Researcher: The target is a predicted nuclease of the RNase H fold, HicB family, from Acidaminococcaceae, possibly just one domain of it.

Target sequence: MKDINFYMNLDYPYEITPEEDSGYHAEIPLLPGCIAHGETEEEALQYLNVAKCEWISGMLERHIPIPQPPYKVISVSHNWKRTGR

Starting nanobody: QVQLQESGGGLVQTGGSLRLSCKASGRTFSTYAFAWSRQAPGKQREFVASIFRITGFKYYSGSVKGRFTVSRDNAKETVYLQMNDLKPEDSAVYYCAAYDGPAVLGRPEFYKYWGRGTQVTVSS

Modelled complex:
């Protein structure tokens, strides 16, 4: 059975972008609406992991299928955008 | 749909404390995550704090971290914001917000339901 621990251990690609005001926006595109904000990139990623746990738990509770990540994605740095796992 | 009603605002001295309440009515309280935002005159609405539905995780803006505490009481269908060590820059209308979708932290524009607000004024 696939539980919360199964999904939390999967490597979902994520994106981090600087905000116009301050701080960083982070999201997991495969999990629509799984979004977090932090004052630093590290903080945004930490909060994204919390948001991921809440997102997945909500879907499991409702018996909605949860997408799984594809093959490993190459990390790309941009002026205001990064992709990682 | 949920209806939100804030209370507990008022006038308080610098260094003082207030506790805001947000009573939720309508659909099942337990289906929502909640947030507090605030708006001072001439400024954009800014995120203050949030509390997740399932994990209970609490998240705070940098300007209030360590001074404010968000909590929820499912039996009373109420969300609280305990505000300690208040400063004049904390003066604003405080809004309660609710979200019944996927997890979102920190961005007030993603919250679907909003209360009417309660005024907090911190004097020198």
């Amino acid at each position: 059975m696939k539980d919360i621990n199964f999904y939390m251990n999967l490597d979902y690609p994520y994106e981090i972008t600087p905000e116009e005001d301050s701080g960083y926006h982070a999201e997991i595109p495969l999990l629509p609406g799984c979004i977090a904000h932090g004052e630093t990139e590290e903080e945004a990623l930490q909060y994204l992991n919390v948001a991921k746990c809440e997102w997945i738990s909500g879907m499991l509770e409702r018996h909605i299928p949860i997408p799984q990540p594809p093959y490993k994605v190459i990390s790309v740095s941009h002026n205001w955008k990064r992709t990682g796992r | 749909q949920v209806q939100l009603q804030e209370s507990g605002g008022g006038l308080v001295q610098t260094g003082g404390s207030l506790r805001l309440s947000c009573k939720a009515s309508g659909r099942t309280f337990s289906t929502y995550a909640f947030a507090w935002s605030r708006q001072a005159p001439g400024k954009q609405r800014e995120f203050v704090a949030s509390i997740f539905r399932i994990t209970g995780f609490k998240y705070y803006s940098g300007s209030v971290k360590g001074r404010f505490t968000v909590s929820r009481d499912n039996a009373k269908e109420t969300v609280y914001l305990q505000m300690n060590d208040l400063k004049p820059e904390d003066s604003a209308v405080y809004y309660c917000a609710a979200y019944d979708g996927p997890a979102v932290l920190g961005r007030p524009e993603f919250y679907k339901y909003w209360g009417r607000g309660t005024q907090v004024t911190v004097s020198s």

Where does the nanobody sit?

Modeller: Its CDR2 loop lies against the target helix running through Y47, V50, E54 and E61, while CDR3 reaches that helix and pairs with the target strand at I35. Numbering is sequential along each chain, not an antibody scheme. Every effect here is computed from a predicted structure, and nothing is measured. The best design so far is the parent of each candidate.

Researcher: Take F52Y/F57L/Y59F/P102S. In the binder, F52 and F57 rest on the target helix around V50, Y59 hydrogen-bonds to the backbone of target H37, and P102 touches target G33 and W55. What happens?

Modeller: Predicted binding is much weaker, with no reliable pose. Phenylalanine lacks the hydroxyl Y59 can bond through, but any of the four replacements could be responsible.

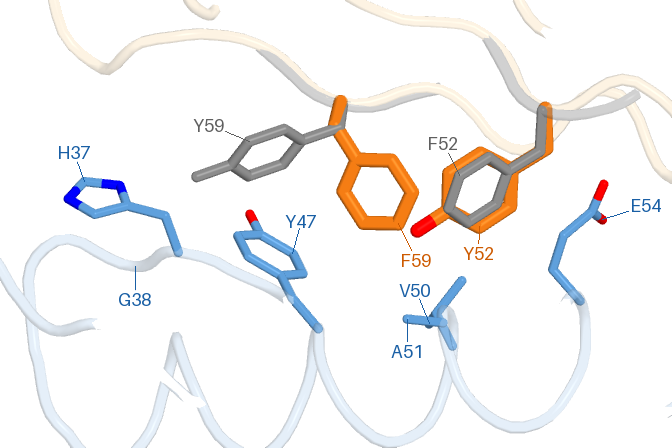
F52Y and Y59F near target H37, Y47, V50 and E54, overlaid on the parent's pose, with old side chains gray, new ones orange and target residues blue. Dashes in these pictures mark polar contacts in a single prediction; the description keeps to bonds found in a majority of the models.

Researcher: What about V104I/L105T/F110Y in CDR3? V104 only grazes the target, L105 pairs with the backbone of target I35 and touches A36 and Y47, and F110 leans on I35.

Modeller: Computed binding goes up sharply, and this becomes the parent. The pose shifts. I104 takes over the strand pairing, bonding to the backbones of target I35 and H37 while contacting A36, Y47 and V50. T105 hydrogen-bonds to target H37, and Y110 to H25 and H37. Binder Y32 also settles onto the helix. The likely benefit is shared: a branched hydrocarbon on a greasy patch, and hydroxyls facing histidines.

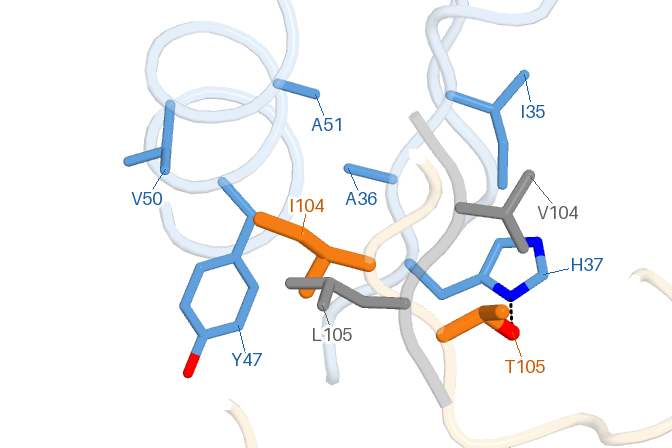
V104I and L105T beside target I35, A36, H37, Y47 and V50.

Researcher: And I54T/F57P/P102A? I54 covers target E54, S57 and G58, and F57 covers Y47 and V50. P102 now pairs with target I35 and sits against C34, A51, E54 and W55.

Modeller: Predicted binding is far weaker, and the complex has no dependable arrangement. Proline at 57 removes an aromatic ring and constrains the backbone, a plausible cost that cannot be separated from the others.

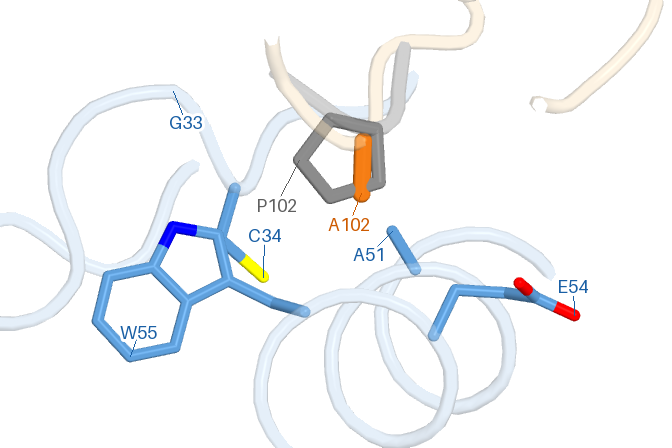
P102A among target G33, C34, A51, E54 and W55.

Researcher: How does R53V/G101D/I104Y fare? R53 forms a salt bridge with target E61, G101 skims target G33, and I104 lies between the target's strand and helix.

Modeller: Computed binding goes down steeply, leaving the placement uncertain. Valine cannot make that salt bridge, and tyrosine may be too bulky for the space isoleucine fills.

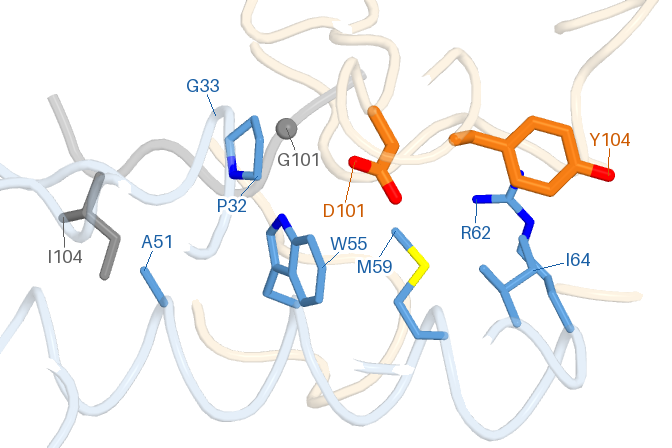
I104Y and G101D overlaid on the parent's pose, with target G33, A51, W55 and M59.

Researcher: Consider F52L/G101W/T105D. F52 lies across target V50, A51 and E54, G101 has little contact, and T105 bonds to target H37.

Modeller: This candidate's predicted binding is much weaker. W101 reaches target W55 and M59, but binder Y32 loses its helix contacts, perhaps displaced by the large ring. L52 keeps only target E54, and D105 puts a negative charge near target E19, which probably repels it.

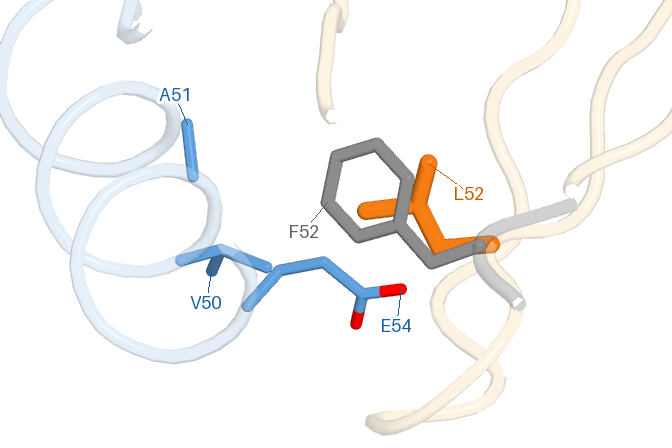
F52L beside target V50, A51 and E54.

Researcher: What of F29Y/F52V/Y59V/R107F? F29 brushes target R62, F52 and Y59 lie on the helix, and R107 forms a salt bridge with target E19.

Modeller: Computed binding goes down a long way, without a trustworthy pose. Two valines offer the helix less surface than two rings, and phenylalanine cannot pair with a glutamate; each may contribute.

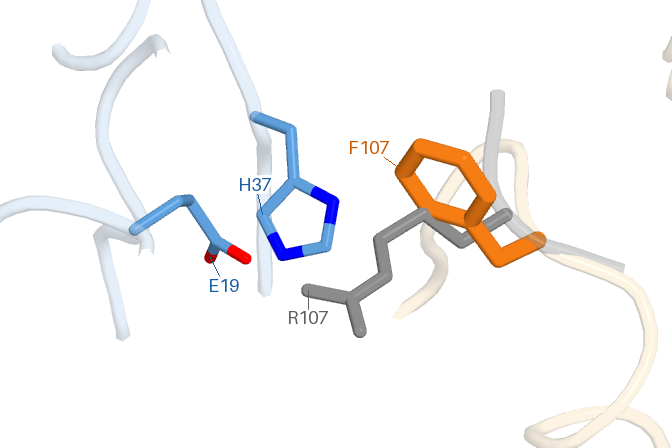
R107F near target E19 and H37, overlaid on the parent's pose.

Researcher: Then T55F/Y99L/G101D? T55 hydrogen-bonds to target E54 through both backbone and side chain, while Y99 and G101 hardly reach target G33.

Modeller: Predicted binding is considerably weaker, and no clear pose emerges. Threonine's hydroxyl suits a carboxylate, so losing it is one possible cause.

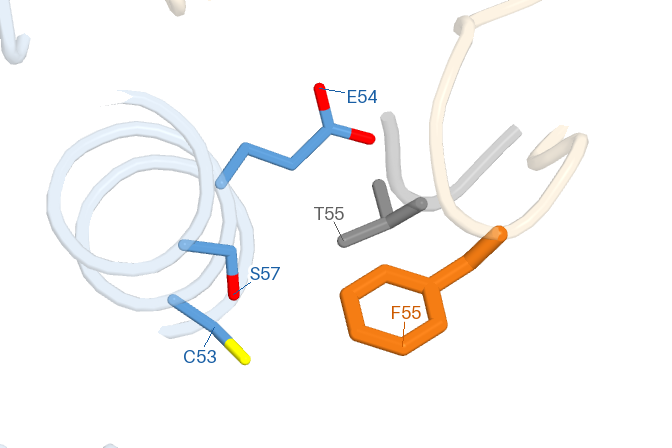
T55F next to target C53, E54 and S57.

Researcher: How about I54H/F57M/P102T/T105K? I54 and F57 cover the target helix, P102 sits by target A51 and W55, and T105 bonds to target H37.

Modeller: Computed binding goes far down. The pose is too uncertain to interpret, though making two nonpolar contact residues more polar may hurt.

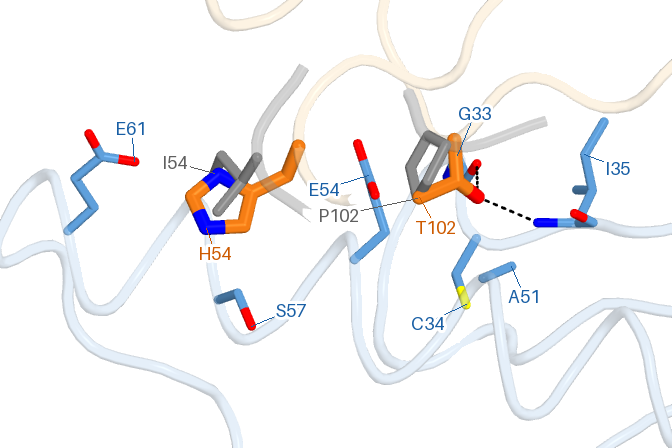
P102T and I54H with target I35, A51, E54, S57 and E61.

Researcher: Take S30D/Y32F/K58T/P102A. S30 is at the edge of target R62, Y32 lies on target E54, W55 and G58, and K58 has no lasting contact. P102 pairs with target I35 beside the helix.

Modeller: Predicted binding is stronger, so all four carry into the new parent. D30 forms a salt bridge with target R62, and F32 extends to target M59. A102 bonds to the backbones of target G33 and I35, plausibly because alanine has the backbone NH that proline lacks. T58 stays out of contact. Binder F29 gains a backbone bond to R62 and Y99 bonds to G33, although Y110 loses its bond to H37. No single replacement can take the credit, but P102A's earlier showing evidently depends on its company.

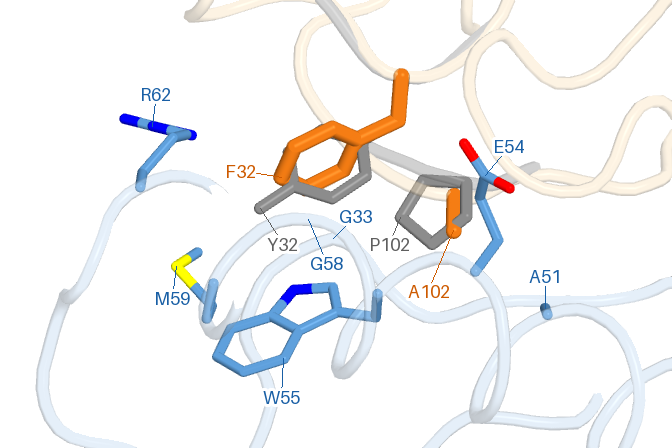
P102A and Y32F with target G33, A51, E54, W55, G58 and M59.

Researcher: What does F32P/F57Y/Y99K/A103P do? F32 spans target E54 to M59, F57 touches Y47 and V50, Y99 bonds to G33, and A103 touches I35.

Modeller: It sends computed binding down heavily. Y57 and P103 keep the old contacts, but P32 scarcely reaches the helix and K99 has no stable partner. Binder A102 also loses its pairing with target I35. The prolines may both strip away surface and distort the loops.

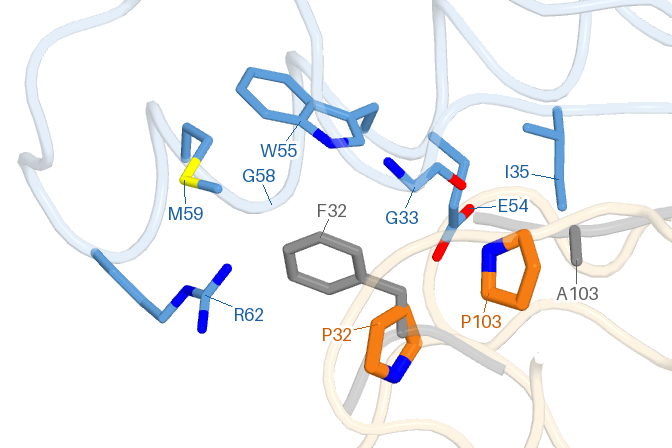
F32P and A103P near target I35, E54, W55, G58 and M59.

Researcher: And I54Y/A102S/R107K? I54 lies along the target helix, A102 pairs with target G33 and I35, and R107 with target E19.

Modeller: Predicted binding is weaker. Y54 adds contact with target E61 and K107 keeps the salt bridge. However, S102 bonds to the backbone of target A51 and gives up the strand pairing, while binder F32 leaves W55 and G58. Those losses probably outweigh the additions.

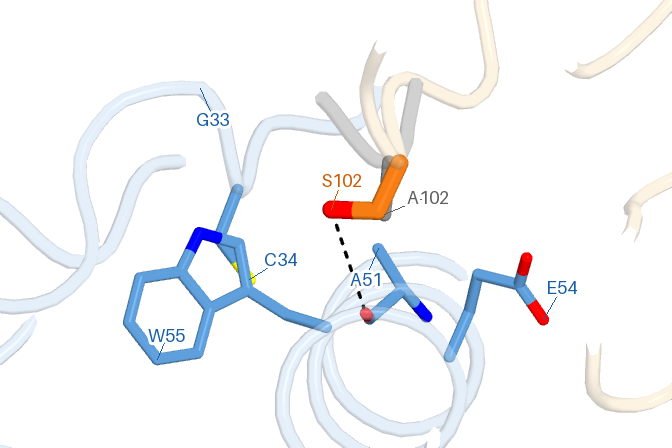
A102S among target G33, C34, A51, E54 and W55.

Researcher: What about F32K/I104L/T105I? F32 covers target W55 and its neighbours, I104 touches target Y47 and V50 while pairing with the strand, and T105 bonds to target H37.

Modeller: Computed binding goes down substantially. L104 preserves isoleucine's contacts, so suspicion falls more on the other two. K32 retains only target W55, and I105 touches more of the strand but has no hydroxyl for H37.

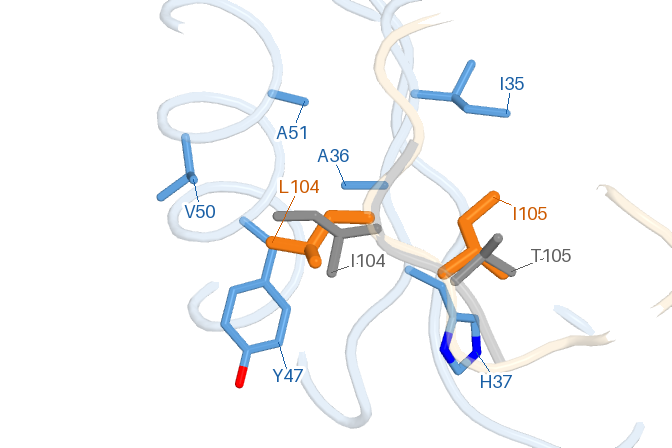
I104L and T105I beside target I35, A36, H37, Y47 and V50.

Researcher: Consider I54N/T55Y/I104K. I54 and T55 both hold target E54, and I104 rests on target Y47 and V50.

Modeller: Predicted binding is far weaker, with no settled pose. Lysine would bring a charge to a nonpolar patch, and tyrosine may overshoot the glutamate that threonine reaches.

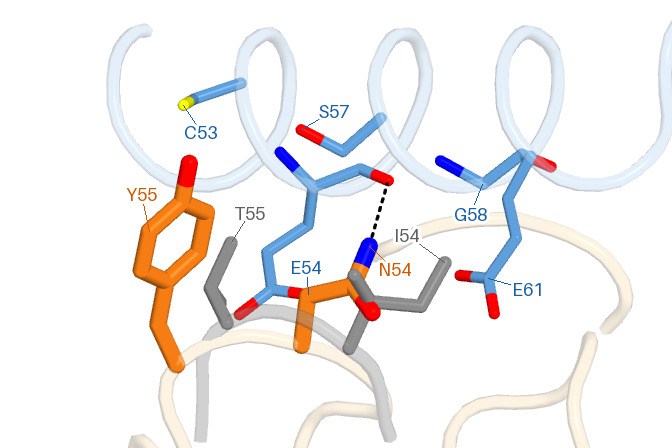
T55Y and I54N along target C53, E54, S57, G58 and E61.

Researcher: How does F32K/F52W/T55Y/G101R fare? F32, F52 and T55 all contact target E54 and nearby helix residues, and G101 is just within reach of target G33.

Modeller: Computed binding goes down drastically, and the binder's position is unresolved. Crowding from three enlarged residues is plausible, as is the loss of the ring at 32.

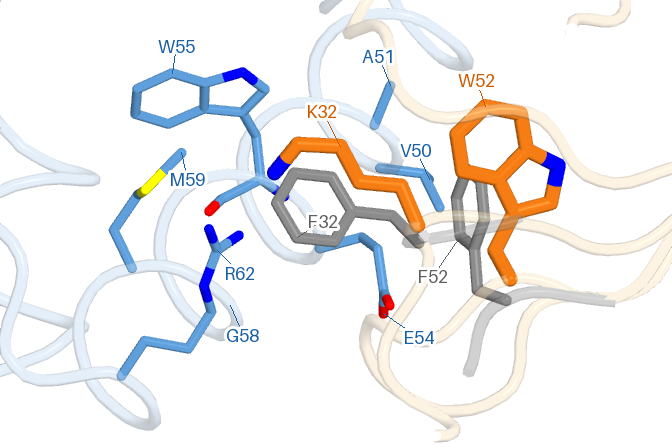
F32K and F52W overlaid on the parent's pose, with target V50, E54, W55 and M59.

Researcher: Then F29L/F32Y/F57G/R107L? The backbone of F29 bonds to target R62, F32 and F57 lie on the helix, and R107 pairs with target E19.

Modeller: Much weaker predicted binding results, without a credible pose. Tyrosine at 32 contacts the helix in an earlier parent, so removing the ring at 57 or the charge at 107 seems a likelier cause.

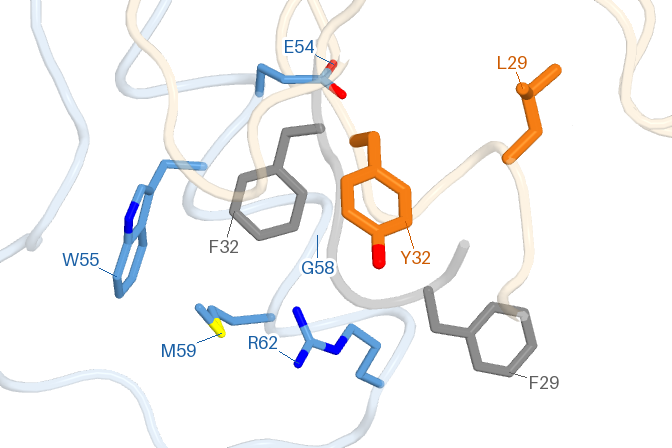
F32Y and F29L overlaid on the parent's pose, near target W55, G58, M59 and R62.

Researcher: What of F29G/T55D/Y59F? F29 bonds to target R62, T55 to target E54, and Y59 leans on target Y47.

Modeller: Computed binding goes down markedly, and the pose shifts. G29 keeps the backbone bond and F59 keeps the packing. D55 retains its backbone bond to target E54 but swaps a hydroxyl's hydrogen bond for a neighbouring like charge, making repulsion the likeliest explanation.

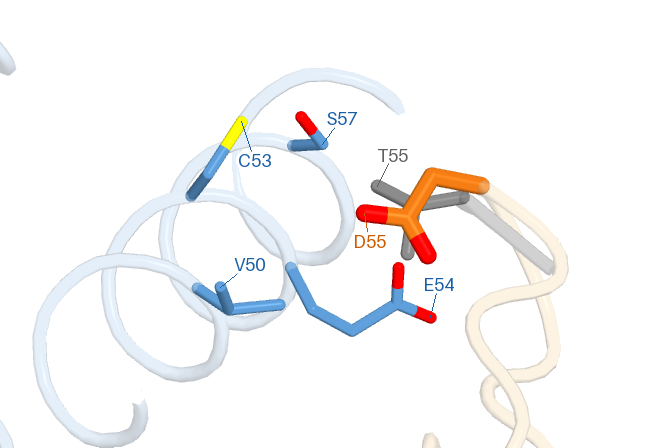
T55D beside target V50, C53, E54 and S57.

Researcher: How about F29L/A102R/A103L/Y110F? F29 bonds to target R62, A102 and A103 lie along the target strand, and Y110 hydrogen-bonds to target H25.

Modeller: Predicted binding is greatly weaker, and no pose is convincing. Larger side chains may obstruct the close approach that strand pairing needs, and F110 has no hydroxyl for H25.

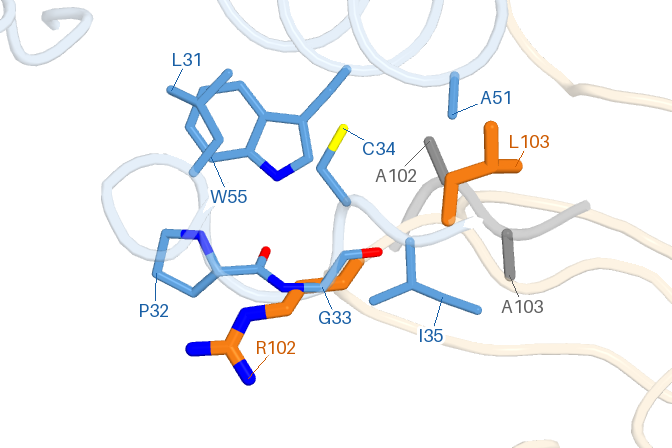
A102R and A103L overlaid on the parent's pose, with target G33, C34, I35, A51 and W55.

Researcher: Take R53T/Y59F/A102M. R53 holds target E61 by charge and E54 through its backbone, Y59 touches target Y47, and A102 pairs with the strand beside target A51 and W55.

Modeller: Computed binding goes down by a wide margin. M102 and F59 keep their predecessors' contacts, whereas T53 has no lasting ones. Binder F52 also leaves target V50 and A51, and F32 leaves W55, despite gains for binder I54 and F57. The missing arginine may be responsible, or methionine's bulk may nudge the rings away.

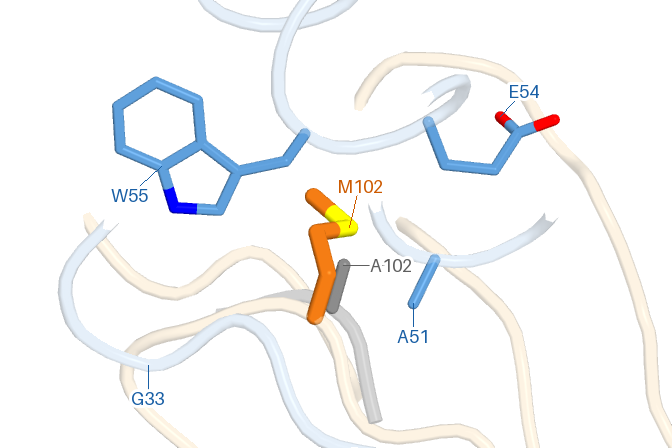
A102M among target G33, A51, E54 and W55.

Researcher: And I104L/R107Q/Y110T? I104 pairs with the target strand and touches Y47 and V50, R107 pairs with target E19, and Y110 covers target H25, I35 and H37.

Modeller: Predicted binding is much weaker, in a shifted pose. L104 keeps the strand pairing, but Q107 loses the salt bridge and T110 loses steady contact. Binder F32 slips off target W55 and G58. Neutral glutamine and short threonine probably cannot secure the strand side.

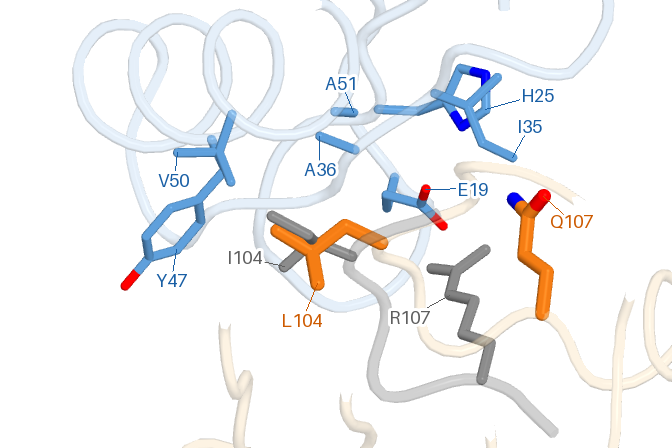
I104L and R107Q with target E19, H25, I35, A36, Y47 and V50.

Researcher: Which design comes out best overall?

Modeller: The one combining V104I/L105T/F110Y with S30D/Y32F/K58T/P102A. Its predicted binding is far stronger than the starting nanobody's, and its interface is modelled with confidence.

Final nanobody: QVQLQESGGGLVQTGGSLRLSCKASGRTFDTFAFAWSRQAPGKQREFVASIFRITGFTYYSGSVKGRFTVSRDNAKETVYLQMNDLKPEDSAVYYCAAYDGAAITGRPEYYKYWGRGTQVTVSS

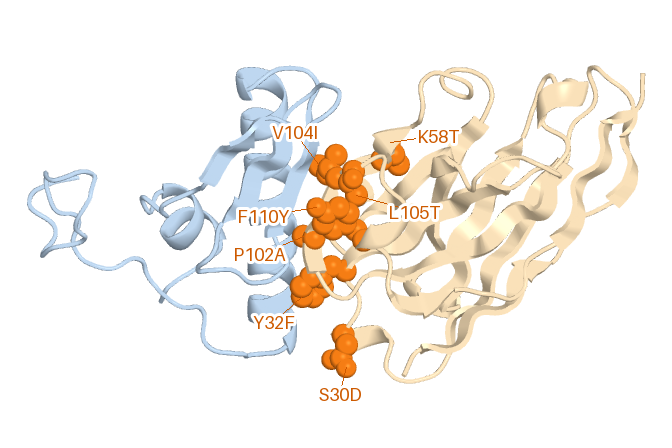
The final complex, with the target pale blue, the binder pale orange and side chains that differ from the start as orange spheres.

Researcher: What does this target want from a binder?

Modeller: The predictions favor a binder that grips strand and helix together. In CDR3, A102 and I104 pair with the target backbone from G33 to H37, with a small side chain at 102 and a branched nonpolar one at 104. The hydroxyls of binder T105 and Y110 serve target H37 and H25.

Along the helix, they favor rings at binder 32, 52, 57 and 59, isoleucine at 54, and threonine at 55 for target E54. Opposite charges line the edges: binder D30 with target R62, binder R53 with target E61, and binder R107 with target E19.

They argue against acids at binder 55 or 105, which face target glutamates, against removing the helix-facing rings or the salt bridges, and against bulk at 101 to 103. Since every candidate carries several replacements, these preferences are inferences from combinations.